A nanobody against a DUF6916 family protein from Oceanospirillales

An isoleucine in a loop of the target meets several binder side chains at once, and nearby a short helix presents a leucine and a glutamate. The target is a DUF6916 family protein from Oceanospirillales, possibly a single domain of it.

Target sequence: MDNLDKNLFTEIINQAVSVDLPDGSGAAELVITEVESCSLNGDEWESFCVCLQGEDNCHLPQGTYQVSHAIFGTQDIFLSPKSPTDYEIIINRKKA

Starting nanobody: EVQLVESGGGLVQAGGSLRLSCVASGITISNDIVAWYRQPPGNERDWVATIFKKYIFYADSVKGRFTVSRDNAKNTLYLQMNSLEPEDTATYYCWDHNAKIWGQGTLVTVSS

Co-folded model of the target and the binder:
Amino acid sequence: MDNLDKNLFTEIINQAVSVDLPDGSGAAELVITEVESCSLNGDEWESFCVCLQGEDNCHLPQGTYQVSHAIFGTQDIFLSPKSPTDYEIIINRKKA
Amino acid sequence: EVQLVESGGGLVQAGGSLRLSCVASGITISNDIVAWYRQPPGNERDWVATIFKKYIFYADSVKGRFTVSRDNAKNTLYLQMNSLEPEDTATYYCWDHNAKIWGQGTLVTVSS
Repeated sequence: MDNLDKNLFTEIINQAVSVDLPDGSGAAELVITEVESCSLNGDEWESFCVCLQGEDNCHLPQGTYQVSHAIFGTQDIFLSPKSPTDYEIIINRKKA
Repeated sequence: EVQLVESGGGLVQAGGSLRLSCVASGITISNDIVAWYRQPPGNERDWVATIFKKYIFYADSVKGRFTVSRDNAKNTLYLQMNSLEPEDTATYYCWDHNAKIWGQGTLVTVSS
């Protein structure tokens, strides 16, 4: 069951998530700044965007990363950069 | 004084079950992010499961075998561990993320 819903991410706005670097050199911290509903919402599906911001030298290419937070442990999450420091997670899920 | 005290560890045969408890005092855990971690001998502490309000998450290695729950009246977090395997051998720790407090741990040994 996919428990990563919009309300969960809203609970942790302004908190950092840890993103494991693919070269194994450590982890980057990204701070959740905003959670927005997407226009694709319907009766059976929910779509939302989680916006994140990293430090100035954070240069994460688009891809799937191990992302950690105390609330959800470690999850494989697809990250898309909007800039060298700004990222988004787009979640499309079937409503329970 | 804020404390988390784990109990219920012990020696169990593979395939068996065990229920761990974590009793909190000095804080109320009902709305906190609370979790179980485990540290296998000679290894780092690994996340096992988290409970926060209606949200429950499990590590892949324990899904379907372990169940986390909370009794708010007793201020207690539980971990029901079924179908135990030797790889589950570890010291199990309770963590309250909001208070930043670890328990002292309870040892679980699963024999083959």

All structures and binding changes here are computational predictions, not measurements. Numbering runs sequentially along each chain, not by an antibody scheme. Each variant carries changes to the parent, the best binder so far.

1. If Y55Q were made, binding would probably be severely compromised. Binder Y55, in CDR2, lies against target D5 and L8 and hydrogen-bonds to D5 and the L8 backbone. Glutamine can form hydrogen bonds but lacks the broad ring, which may be why the variant has no reliable modelled pose.

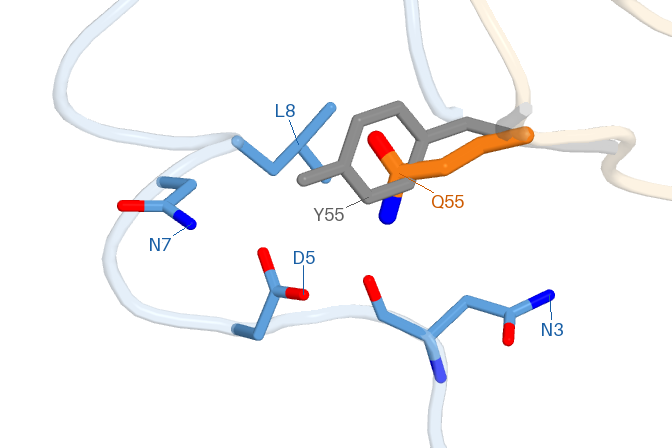
Y55Q overlaid on the parent's pose near target N3, D5, N7 and L8, with the old side chain gray, the new one orange and target residues blue. In every panel, a dashed line is a polar contact in that particular model; only those that persist from model to model count as bonds in the text.

2. For T50Q, the prediction is strongly unfavorable. Binder T50, in CDR2, rests against target I71, whereas the glutamine variant cannot be placed with confidence. A longer polar side chain plausibly crowds this nonpolar contact.

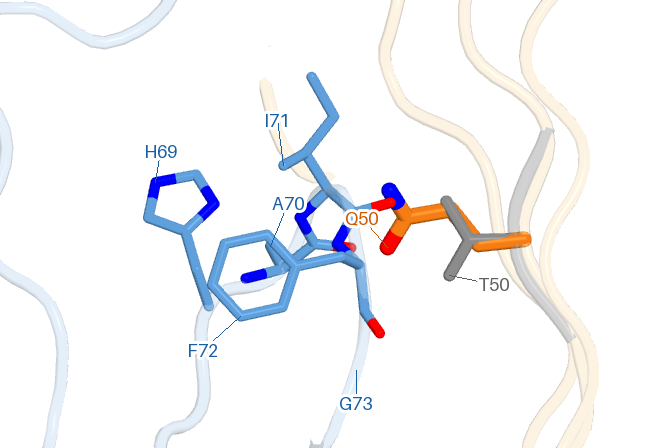
T50Q overlaid on the parent's pose, beside target H69 through G73.

3. Taken alone, the Y55L variant is expected to bind far less tightly than the parent. Leucine could in principle cover target L8, but its side chain cannot hydrogen-bond to D5. No dependable complex emerges, suggesting that nonpolar bulk is insufficient here.

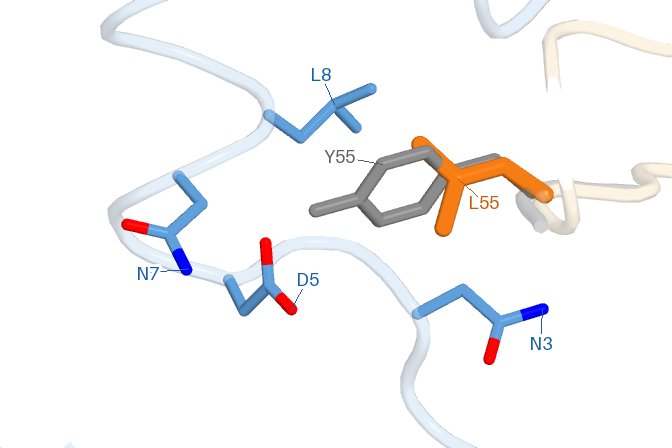
Y55L overlaid on the parent's pose, near target N3, D5, N7 and L8.

4. With T50F, predicted binding is greatly weakened. Phenylalanine should suit target I71 chemically, yet the threonine's contact gives way to an uncertain pose. Since polar and nonpolar enlargements both fare badly, limited room is the likelier explanation.

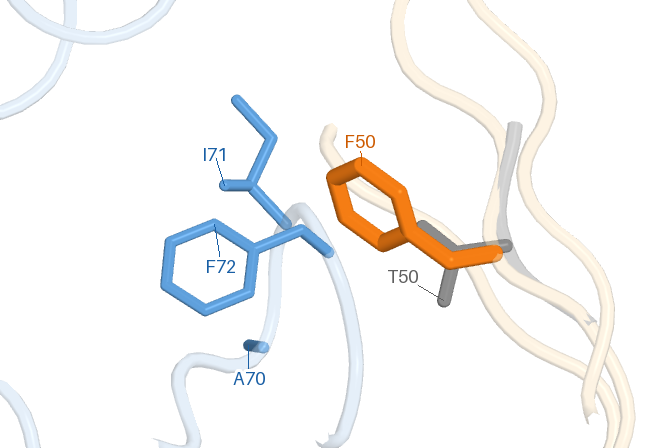
T50F overlaid on the parent's pose, beside target A70, I71 and F72.

5. K53S+F57Y is computed to be highly unfavorable. In the parent's CDR2, K53 forms a salt bridge with target E11, and F57 nestles among target N3, L4, L8, I71 and F72. Serine removes the charge, while tyrosine brings a hydroxyl to a largely nonpolar patch. Either could account for the lack of a trustworthy pose.

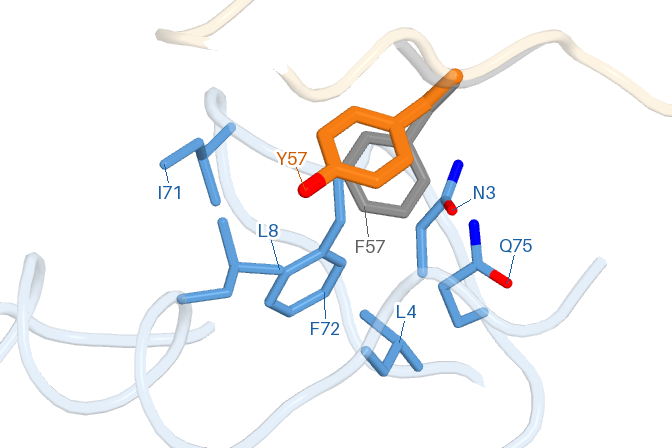
F57Y overlaid on the parent's pose, among target L4, L8, I71 and F72.

6. The Y55D+F57L variant may well bind much less tightly than the parent, and the model finds no convincing placement for it. Aspartate would set a negative charge beside target D5, and leucine would offer less surface to target L4, L8, I71 and F72. The two effects cannot be separated.

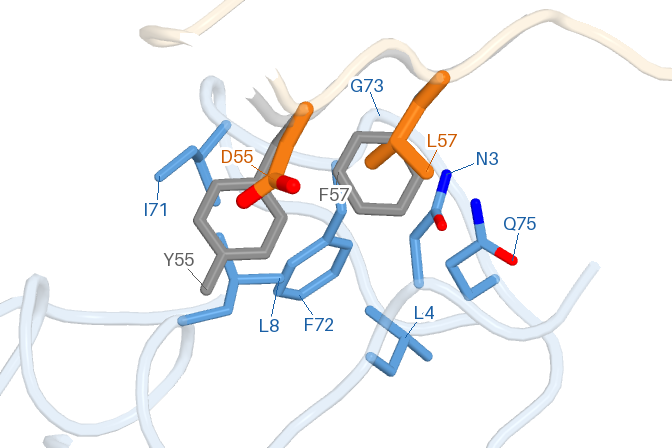
Y55D+F57L overlaid on the parent's pose, near target N3, L4, L8, I71 and F72.

7. If F52H+K53R were made, binding would probably be improved. In CDR2, binder F52 lies against target E11 and I71; histidine keeps the I71 contact and hydrogen-bonds to E11. Arginine preserves the salt bridge to E11, while binder T50 loses its close contact with I71. A polar ring seems suited to this boundary between charged and nonpolar surface, although neither change is tested alone. The variant becomes the parent.

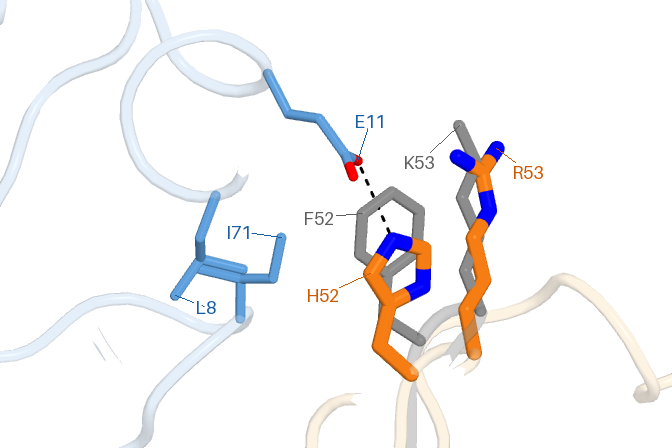
F52H+K53R beside target L8, E11 and I71.

8. For F57W+H97D, the computed effect is strongly unfavorable, with no well-defined binding pose. Tryptophan may be too large for the space binder F57 fills between target L8, I71 and F72. In CDR3, aspartate replaces the H97 ring that rests on target A70 with a charge. Either change, or both, may be responsible.

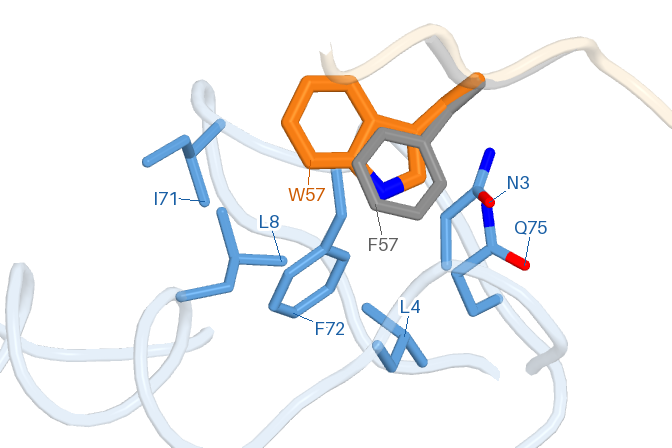
F57W overlaid on the parent's pose, among target L4, L8, I71 and F72.

9. The Y55T+I56V variant is predicted to bind far more weakly than the parent, and its position on the target is unresolved. Threonine is probably too short to reproduce the tyrosine's contacts with target D5 and L8. Binder I56, also in CDR2, hydrogen-bonds to target N3 through its backbone, which valine retains. Suspicion therefore falls on Y55T, without proof.

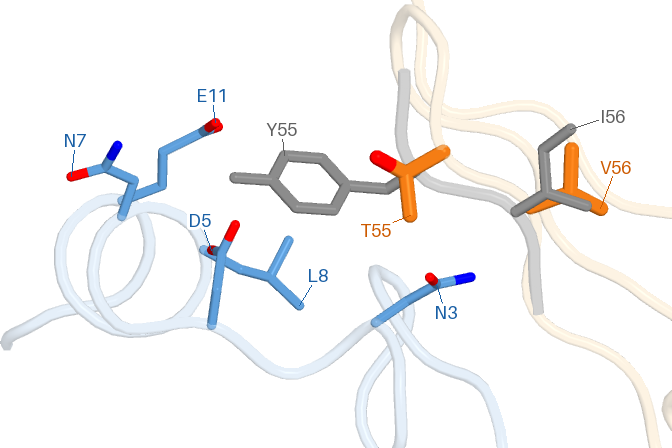
Y55T+I56V overlaid on the parent's pose, near target N3, D5, N7 and L8.

10. Were Y55F introduced, binding would probably be badly compromised. The change removes only the hydroxyl from the ring that meets target D5 and L8, yet the modelled complex becomes unreliable. This points to the tyrosine's hydrogen bonding as a requirement that a ring alone cannot meet.

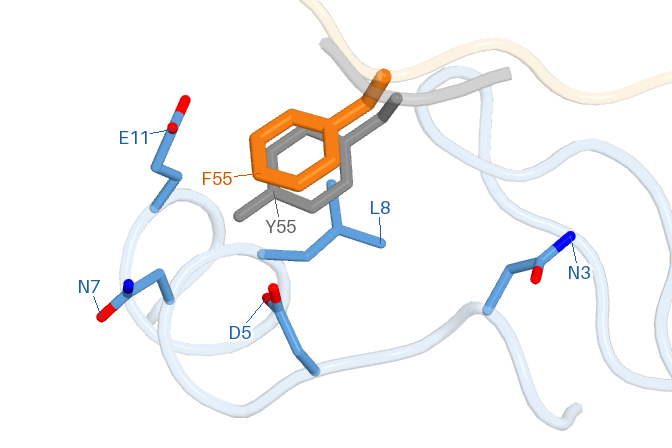
Y55F near target N3, D5, N7, L8 and E11.

11. H52F+F57Y is, by prediction, very unfavorable and yields no credible pose. Restoring phenylalanine at binder position 52 gives up the histidine's hydrogen bond to target E11. The starting design tolerates F52, however, so the added hydroxyl at position 57, near target L4, L8 and F72, is the likelier main cause.

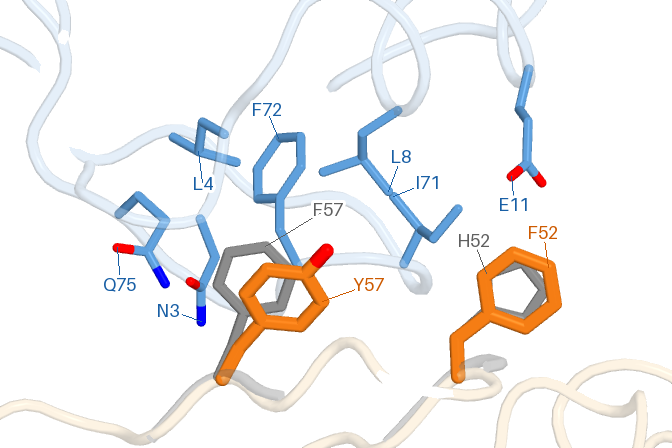
H52F+F57Y overlaid on the parent's pose, near target L4, L8, E11, I71 and F72.

12. The F57Y+H97Y variant is expected to bind much less tightly than the parent. Binder H97 gives way to a larger ring beside target A70, position 57 again gains a hydroxyl, and the placement is uncertain. F57Y has now fared badly with three different partner changes, which implicates it without isolating it.

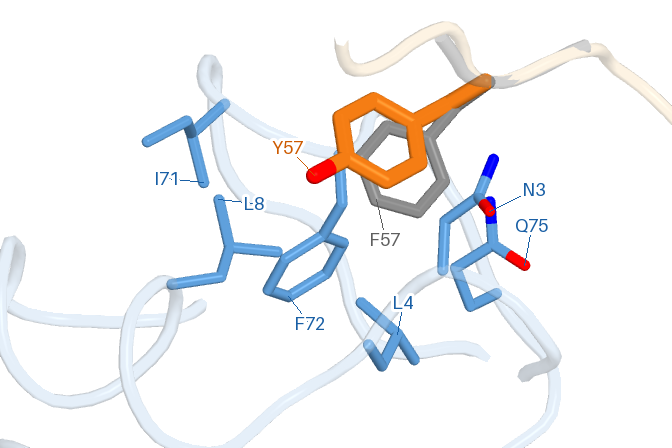
F57Y overlaid on the parent's pose, among target L4, L8, I71 and F72.

13. If D32N+R53K were made, predicted binding would improve. Binder position 32, in CDR1, has no persistent target contact as either aspartate or asparagine, and lysine forms the salt bridge to target E11 just as arginine does. The contacts therefore do not explain the gain, though shedding a negative charge might help against an acidic target. Both changes pass to the new parent.

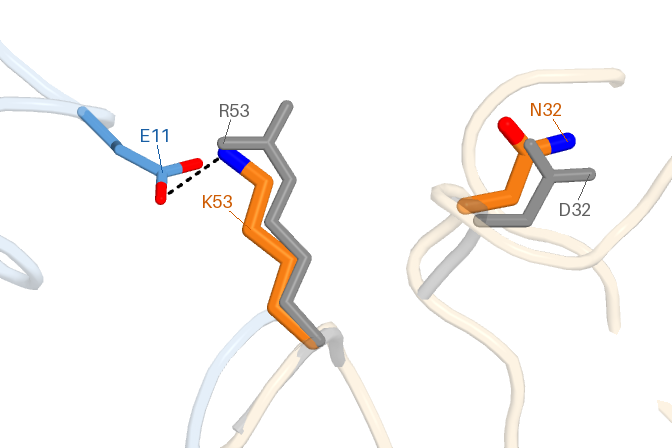
D32N+R53K, shown with target E11.

14. For T50G+K53E, the prediction is strongly unfavorable, and no pose can be assigned with confidence. Glycine removes a binder threonine that now only grazes target A70, I71 and G73. Glutamate turns the salt bridge with target E11 into a pairing of like charges, the more obvious liability of the two.

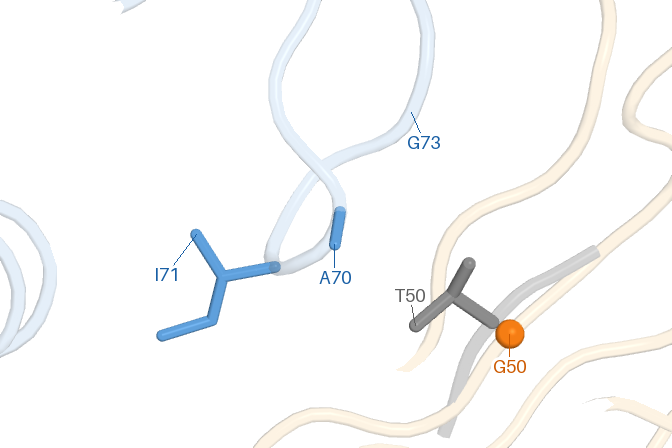
T50G overlaid on the parent's pose, beside target A70, I71 and G73.

15. The Y55F+F57N variant may well bind far less tightly than the parent, with no secure modelled pose. It loses the hydroxyl that presumably bonds to target D5 and puts a small amide against target L4, L8, I71 and F72. Y55F is already damaging alone, so little can be concluded about the asparagine.

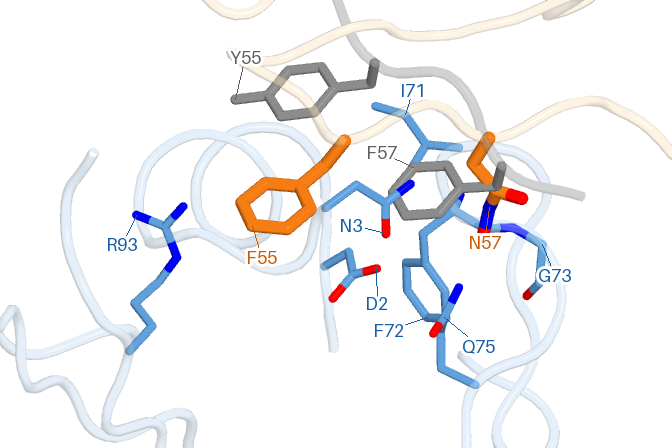
Y55F+F57N, shown with target N3, I71, F72 and G73.

16. If T50G alone were made, binding would probably be improved. Glycine only brushes target A70 and I71, but its neighbors gain: binder framework residue W47 now contacts A70 and hydrogen-bonds to its backbone, and I33 in CDR1 reaches target H69. A salt bridge from binder K54 to target D5 is lost, as is the I56 backbone bond to target N3. Removing the side chain may let the target loop settle closer, consistent with the poor showing of larger residues here. The result also identifies K53E as the damaging change in variant 14. T50G is retained.

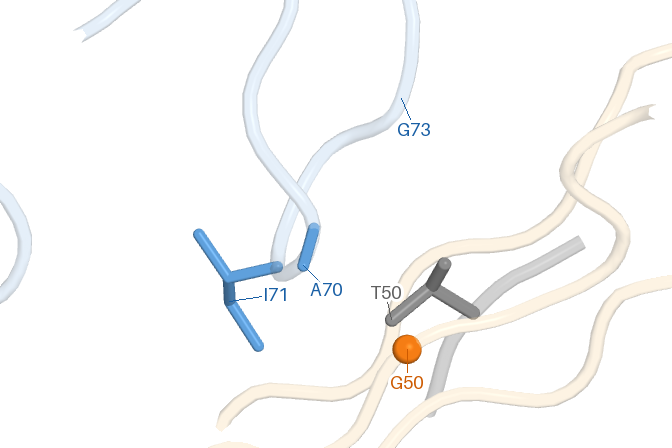
T50G beside target A70, I71 and G73.

The best design overall is variant 16, which differs from the start by D32N+T50G+F52H. It is predicted to bind far better than the start, with a confidently modelled interface.

Final nanobody: EVQLVESGGGLVQAGGSLRLSCVASGITISNNIVAWYRQPPGNERDWVAGIHKKYIFYADSVKGRFTVSRDNAKNTLYLQMNSLEPEDTATYYCWDHNAKIWGQGTLVTVSS

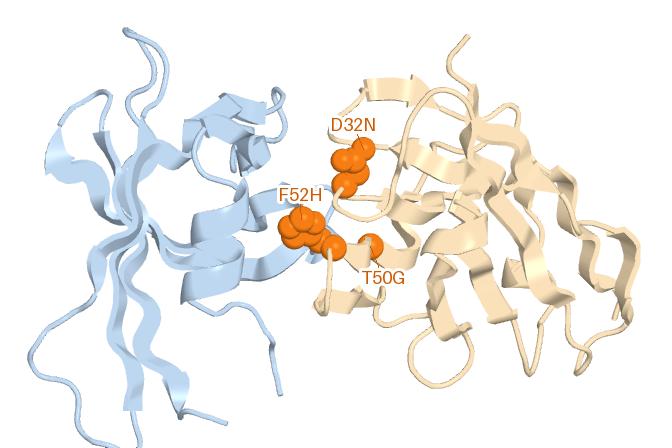
The final complex, with the target pale blue, the binder pale orange and side chains that differ from the start as orange spheres.

The predictions favor a binder whose CDR2 spans the target's helix and its I71 loop. Position 55 calls for tyrosine, with its ring against target L8 and a hydrogen bond to D5. Position 57 favors phenylalanine among target L4, L8, I71 and F72, although its replacements are tested only alongside other changes. Target E11 is best met by a positive charge at position 53, either lysine or arginine, and apparently by a hydrogen-bonding histidine at 52.

Along the target loop from H69 to G73, the predictions favor glycine at binder position 50, with I33, W47 and H97 supplying the contacts; in the final design, H97 also hydrogen-bonds to target H69. They argue against bulk at 50, a negative charge at 53, loss of the ring or hydroxyl at 55 and, less certainly, any change in size or polarity at 57.